Side-chain changes in a minibinder against a Croceibacter sorting-domain protein

The target is a secretion system C-terminal sorting domain-containing protein from Croceibacter, and the sequence used here may represent one domain of it.

Target sequence: MKKYLLILLVFAAFQISAQTTYTIQWNTSVGDNASLTVELGDTVEWDWNGGFHDVVSDAGSQQSFQSQQTSDSDFVFSVLFDELGTNDYRCTIHPSSMNGTITVVETLSTQDKFRLNLNSYPNPVQDELTITSLLKISKIEVFSMLGKKVLTTQAGSVNMTNIKMGGLQNGLYFVNVTSESGETSVLRVMKK

The binder is a helical miniprotein of 63 residues.

Starting binder sequence: QEKLSEAEEKLLAAIFEQLLDYYKENPSKAVEKSLKERIKNAPSEALRKFMLKKYEEYIKENQ

The predicted pose of the binder on its target:
């Protein structure tokens, strides 16, 4: 019993990460949100929200996966990623607008989890920018190309929030996102 | 001149790197001017040196 307890403690020291489930809203506007960097043992779920789609791994992907084709808006396809490496994939019906890469790494720091899984869409944006984050968002600040802070929004412990950008001039903006635990990352967004 | 907090310096440095990355793919005189103005008007010497170093490294690598 004591020998097996010591073995368990040694395994615990080798960086066992918390399992995380990521959700991708799967539609023709998915853009960069179709690409994630996840830890070994994490799960990715594709959540249909309209349209006829599938999820199919490309040749050369580390893992092979293929969903059924369906237009059921309640359909969710899930893949557990248990092999290191890259997994390119697409919708075979909309391959040019619905494609991405799931990259599986052994471990990620909290800062890297925040940076690599922080996304915004649409880009370019006209009226409303959606920001999605693995970590709970605390604050969002928008800066012009010339360096002026043009918007500040406090977020209330959410993984998704919207920023109204319709009143801004067209051009390049930088969006600084702060997590509740203090991580920061800057996204680049074009306003049109 | 007010001292910049470490968080403010980190933010301005991150924005500069994003602007420089944009310039690499979308070179224009307007963006180049913005990069140079940010270096010239950097609110701390440490930030100015950082920005200048990054800009000069890009120029050497992408003649």
């Amino acid at each position: 019993m004591k020998k097996y307890l010591l073995i368990l403690l040694v395994f615990a020291a080798f960086q066992i990460s918390a399992q995380t489930t990521y959700t991708i809203q799967w539609n023709t506007s998915v853009g960069d949100n179709a690409s994630l960097t996840v830890e070994l043992g994490d799960t990715v779920e594709w959540d249909w929200n309209g349209g006829f789609h599938d999820v199919v791994s490309d040749a050369g992907s580390q893992q092979s996966f293929q969903s059924q084709q369906t237009s059921d808006s309640d359909f969710v396809f899930s893949v557990l990623f248990d092999e290191l490496g890259t997994n390119d994939y697409r919708c075979t019906i909309h391959p040019s607008s619905m494609n991405g890469t799931i990259t599986v790494v052994e471990t990620l720091s909290t800062q890297d989890k925040f940076r690599l899984n922080l996304n915004s869409y649409p880009n370019p944006v006209q009226d409303e920018l959606t920001i999605t984050s693995l970590l709970k968002i605390s604050k969002i600040e928008v800066f012009s190309m010339l360096g002026k802070k043009v918007l500040t929004t406090q977020a209330g412990s959410v993984n998704m929030t919207n920023i109204k950008m319709g009143g801004l001039q067209n051009g390049l903006y930088f969006v600084n996102v702060t997590s509740e635990s203090g991580e920061t990352s800057v996204l680049r967004v074009m306003k049109k | 001149q007010e001292k910049l907090s470490e968080a403010e310096e980190k933010l301005l440095a991150a924005i500069f790197e994003q602007l420089l990355d944009y310039y690499k793919e979308n070179p224009s005189k307007a963006v180049e001017k913005s990069l140079k103005e940010r270096i010239k008007n950097a609110p701390s010497e440490a930030l100015r040196k950082f920005m200048l170093k990054k800009y000069e490294e890009y120029i050497k690598e992408n003649q």

The site is a largely hydrophobic surface formed by the target's strands, including F143, L172, F174, N176, T184, V186 and R188, together with an adjoining loop of M145, L146 and G147. In the starting design, the binder's first helix lies across the strands, and its second helix makes hydrogen bonds to the backbone of M145. Throughout, residues numbered up to 63 belong to the binder and those with higher numbers to the target. All structures and binding effects described here are computed, and only experiments could confirm them.

Introduced into the starting binder, I15V is predicted to be a large setback for binding. I15 sits in the first helix and rests against F143, F174 and V186, in the middle of the hydrophobic surface. With valine there, no reliable bound arrangement emerges. Valine is one carbon shorter and less suited to a helix, so it may leave this central space underfilled. The isoleucine stays.

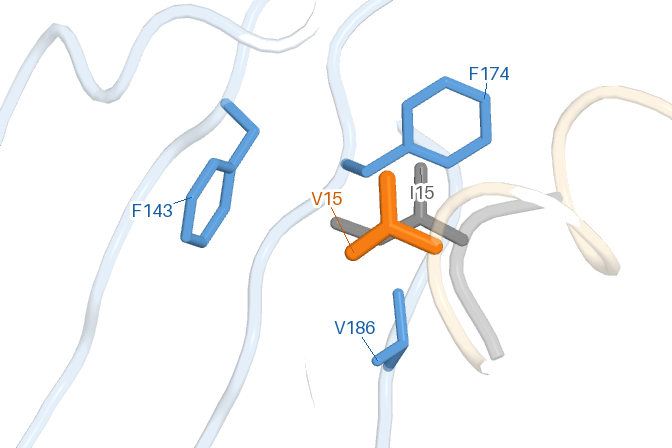
The I15V change is shown beside target F143, F174 and V186, with the old side chain in gray, the new one in orange and the target's residues in blue. Only one of the repeated predictions is pictured each time, with dashes for its possible hydrogen bonds; some don't hold up in repeat predictions, and the text doesn't count them.

For predicted binding to the target, R38Q is strongly beneficial. R38, in the second helix, makes a hydrogen bond to the backbone of M145. Glutamine preserves that bond and also settles against L146 and G147, suggesting that a shorter, uncharged polar side chain fits the loop more closely. Elsewhere, L12 now meets F143, S34 meets M145 and E37 meets L146, while A14 leaves V186 and Q18 loses its hydrogen bonding to R188. This becomes the best design so far, and Q38 is carried forward.

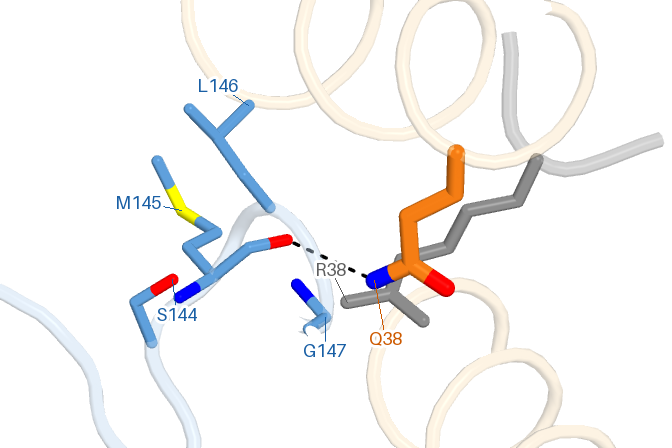
R38Q is shown with target S144, M145, L146 and G147.

Against the target, the L19Y+Y22D form is computed to perform far worse than the best design so far. In the first helix, L19 lies against M145 and F174, and Y22 against L172 and R188. The changed binder has no dependable placement on the target. Tyrosine could crowd the space at 19, while aspartate removes a broad ring at 22 and brings a charge near L172. The two effects cannot be separated, and neither change is kept.

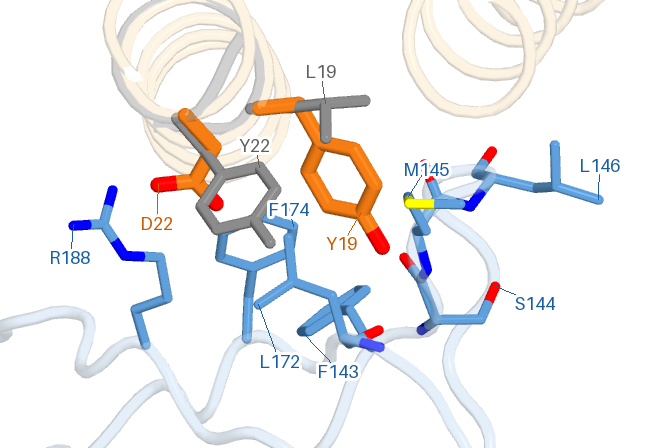
L19Y+Y22D is overlaid on the earlier design's pose, with target residues including M145, L172, F174 and R188.

Y58V is expected to leave binding about as it is. Position 58 lies in the third helix and makes no lasting contact with the target as either tyrosine or valine, which probably explains the indifference. The contact between L12 and F143 disappears without evident cost. The design offers no clear advantage, so Y58 remains.

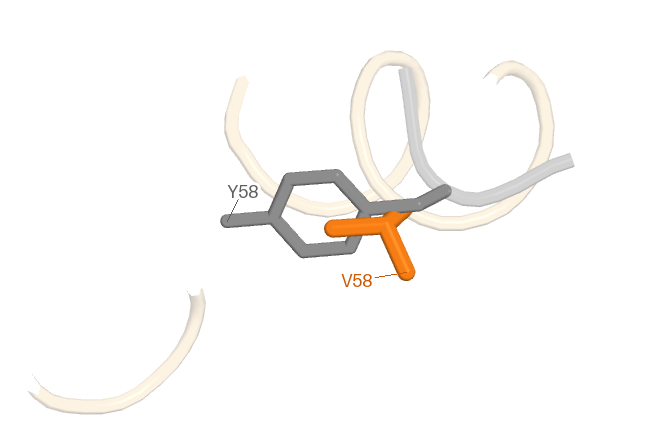
Y58V is shown in close-up, with no target residue near enough to be drawn.

The predicted binding outlook for Q18M is positive. Q18, in the first helix, lies against F174 and V186 and makes a hydrogen bond to the backbone of V186. Methionine gives up that bond but retains both packing partners and adds R188. A flexible nonpolar chain plausibly suits these hydrophobic residues, and the carbon portion of the arginine, well enough to outweigh the lost bond. M18 joins Q38 in the best design so far.

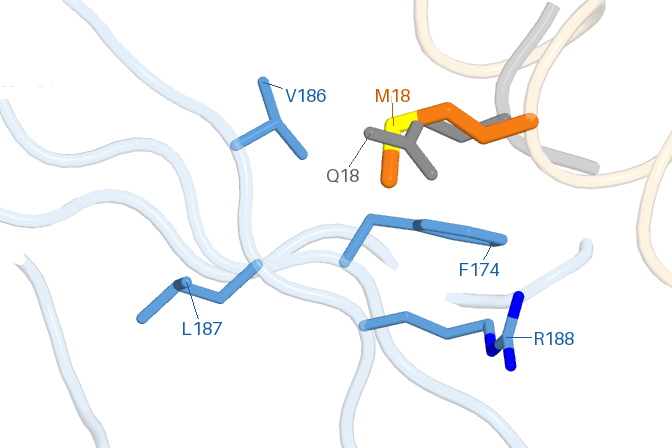
Q18M is shown with target F174, V186, L187 and R188.

For this binder, I15M greatly hinders predicted binding. In the current design I15 contacts F143 and F174, and methionine keeps both while extending to G147. The contacts alone therefore do not explain the decline. Since the shorter valine also fares poorly, the position appears to need the particular size and branched shape of isoleucine, which is retained.

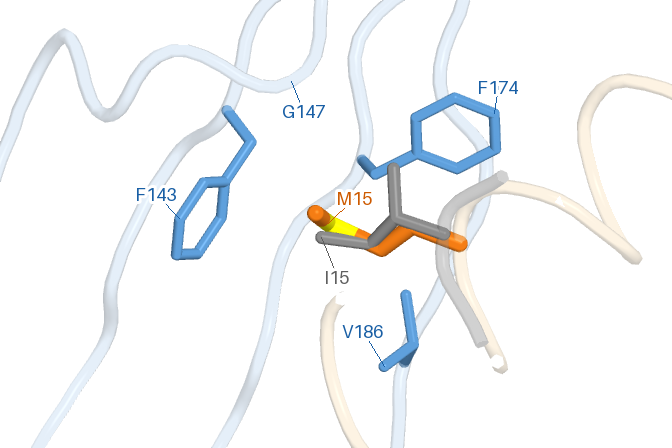
I15M is shown with target F143, G147, F174 and V186.

L19H is a major setback for modelled binding. Histidine keeps the leucine's contacts with M145 and F174 and adds a hydrogen bond to the backbone of M145, but Q38 loses its own bond to that backbone. Y22 also gains a contact with M190, and E25 a salt bridge with R188. These additions do not rescue the design, perhaps because a flat, polar ring is a poor substitute for leucine between hydrophobic side chains. The change is discarded.

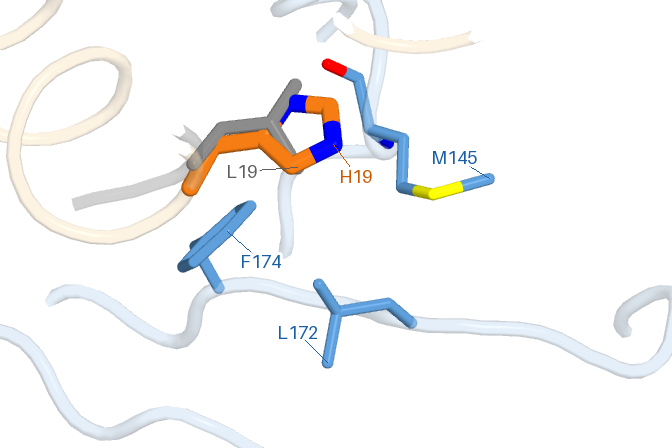
L19H is shown with target M145, L172 and F174.

L19K is predicted to be highly detrimental to binding. Where leucine nestles against M145 and F174, lysine yields no convincing complex. Its chain is partly nonpolar, but it lacks the leucine's branch and ends in a charge that would probably be costly to bury here. L19 again stays.

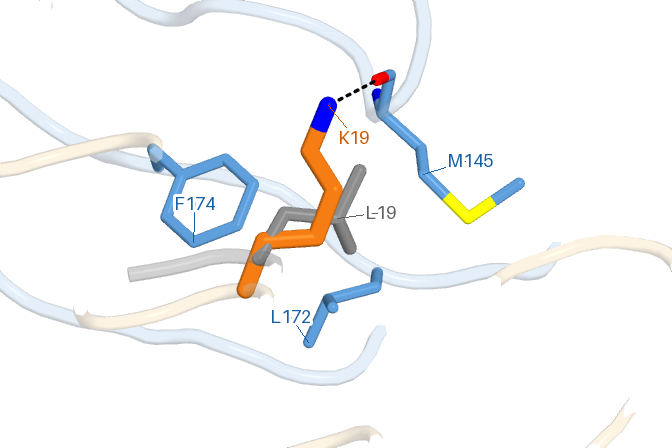
L19K is shown with target M145, L172 and F174.

The M18F+E37Q form performs far worse in the predictions than the best design so far. Beforehand, M18 lies along F174, V186 and R188, while E37 in the second helix touches L146. Afterwards, the binder's position is too uncertain for contacts to be assigned. One change introduces a rigid ring and the other removes a charge beside the loop, and this design cannot show which matters. Both are set aside.

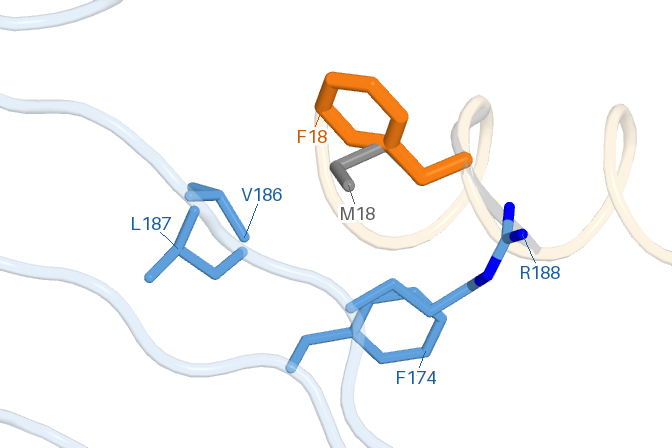
The M18F change is overlaid on the earlier design's pose, with target F174, V186, L187 and R188.

Y22L is expected to weaken binding substantially. Tyrosine rests against L172 and R188, whereas leucine only grazes them. Hydrophobicity alone seems insufficient here: the aromatic ring probably supplies the reach and flat surface needed to meet both a leucine and an arginine. That reading also fits the earlier design containing the short aspartate, and Y22 is kept.

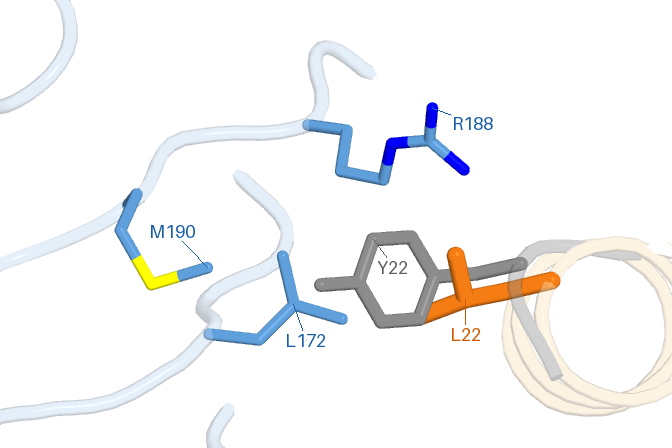
Y22L is shown with target L172, R188 and M190.

For Q38L, the computed binding outlook is negative. Leucine still touches L146, but it loses the glutamine's contact with G147 and its hydrogen bond to the backbone of M145. Given that arginine makes the bond without the close packing, glutamine appears to be favored because it provides both. Q38 remains in place.

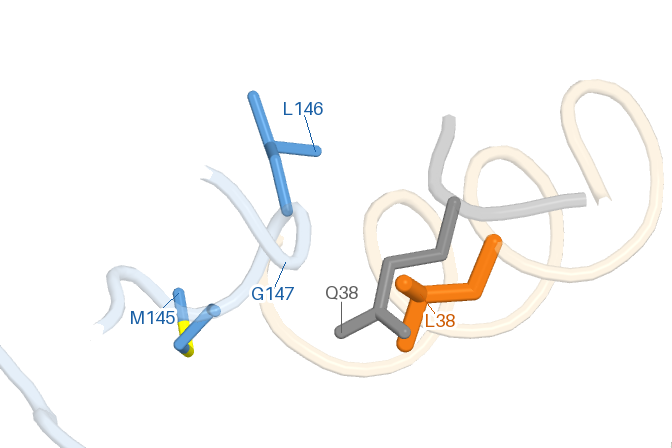
Q38L is shown with target M145, L146 and G147.

E9F+L11I is predicted to help binding. Both positions lie in the first helix. Residue 9 has no persistent contact with the target as glutamate or phenylalanine. At 11, isoleucine keeps the leucine's contacts with F143 and N176 and adds T184, while nearby I15 regains V186. Closer packing against the strands is a plausible explanation, but an indirect effect of F9 cannot be excluded, so the gain belongs to the pair. Both changes enter the best design so far, alongside M18 and Q38.

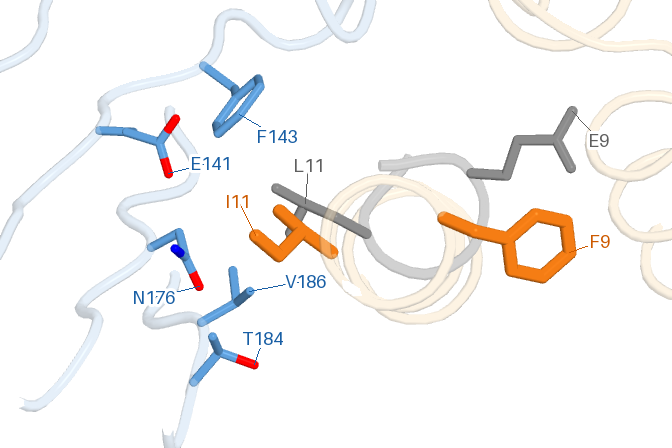
E9F+L11I is shown with target E141, F143, N176, T184 and V186.

Introduced into this design, S34L is a large setback for predicted binding. The small serine in the second helix sits against M145. Leucine touches both M145 and L146, and E25 forms a salt bridge with R188, but Q38 loses contact with G147. The extra bulk may disturb the way the helix seats against the loop, so the serine is retained.

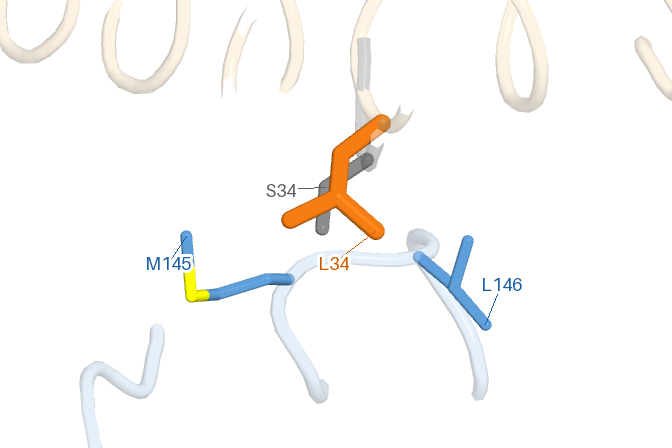
S34L is shown with target M145 and L146.

L19F is strongly detrimental to computed binding. The leucine's packing against M145 and F174 gives way to a model with no trustworthy bound position. Phenylalanine is hydrophobic, so polarity cannot be the whole difficulty at 19. Taken with histidine, lysine and the paired tyrosine change, the result suggests a space that suits a compact, branched, nonpolar side chain. L19 is kept.

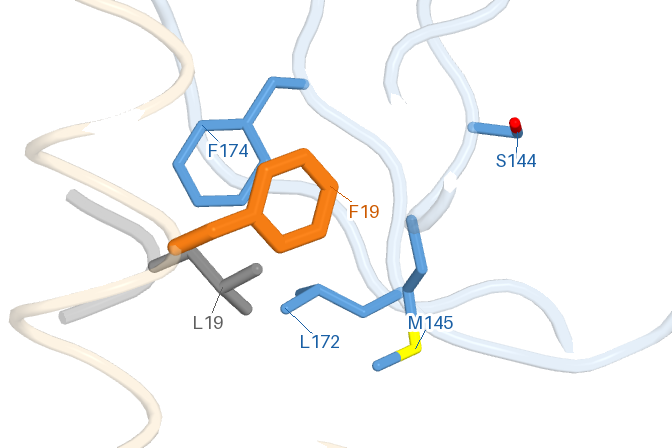
L19F is shown with target S144, M145, L172 and F174.

M18F on its own is predicted to perform far worse than the best design so far. In this design methionine contacts F174, V186, L187 and R188. Phenylalanine keeps only F174 and V186, and I11 loses T184. A rigid ring seems unable to follow the strand as the unbranched methionine does. This change may thus be enough to explain the earlier M18F+E37Q result, although E37Q remains untested alone. The methionine stays.

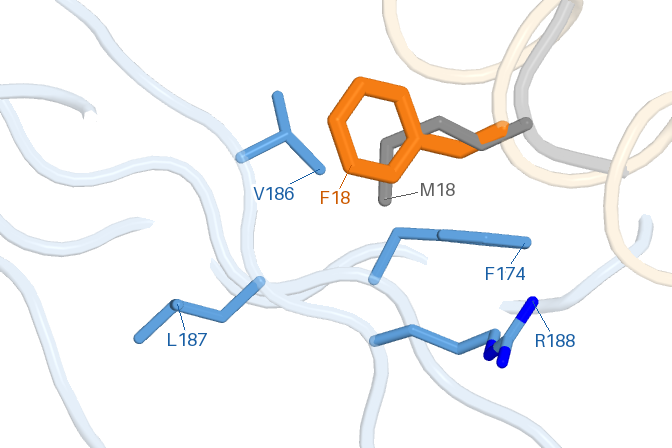
M18F is shown with target F174, V186, L187 and R188.

The best design overall carries E9F+L11I+Q18M+R38Q. Its predicted binding is far better than that of the starting design, and its interface is modelled with confidence.

Final binder sequence: QEKLSEAEFKILAAIFEMLLDYYKENPSKAVEKSLKEQIKNAPSEALRKFMLKKYEEYIKENQ

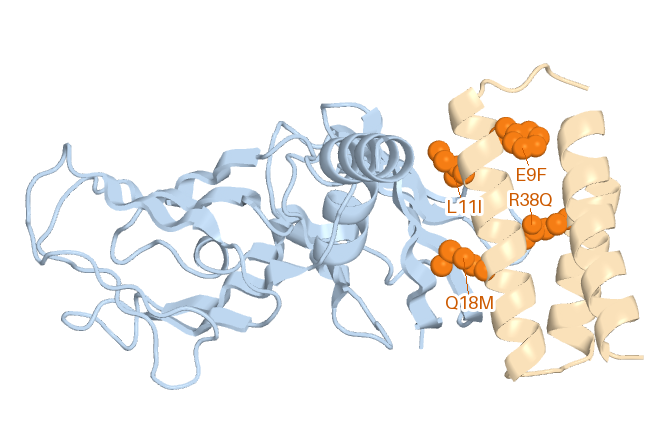
The whole final complex is shown with the target in pale blue, the binder in pale orange and the side chains that differ from the start as orange spheres.

Against the target's strands, the predictions favor a closely fitted, mostly nonpolar face on the binder's first helix. This means isoleucine at 15 against F143, F174 and V186, flexible methionine at 18 along F174 and V186 to R188, leucine at 19 against M145 and F174, and tyrosine at 22 reaching L172 and R188. I11 and L12 extend the face over F143, though I11 is supported only in combination with F9. At the target's loop, the predictions favor a small serine at 34 and a glutamine at 38 that both packs closely and bonds to the backbone of M145, with E37 alongside L146.

They disfavor a shorter or unbranched side chain at 15, a phenylalanine ring at 18, rings or a positive charge at 19, loss of the ring at 22, added bulk at 34, and either arginine or leucine at 38. Additional contacts or hydrophobic bulk do not by themselves improve predicted binding, and this target appears to reward side chains whose shape matches the space available.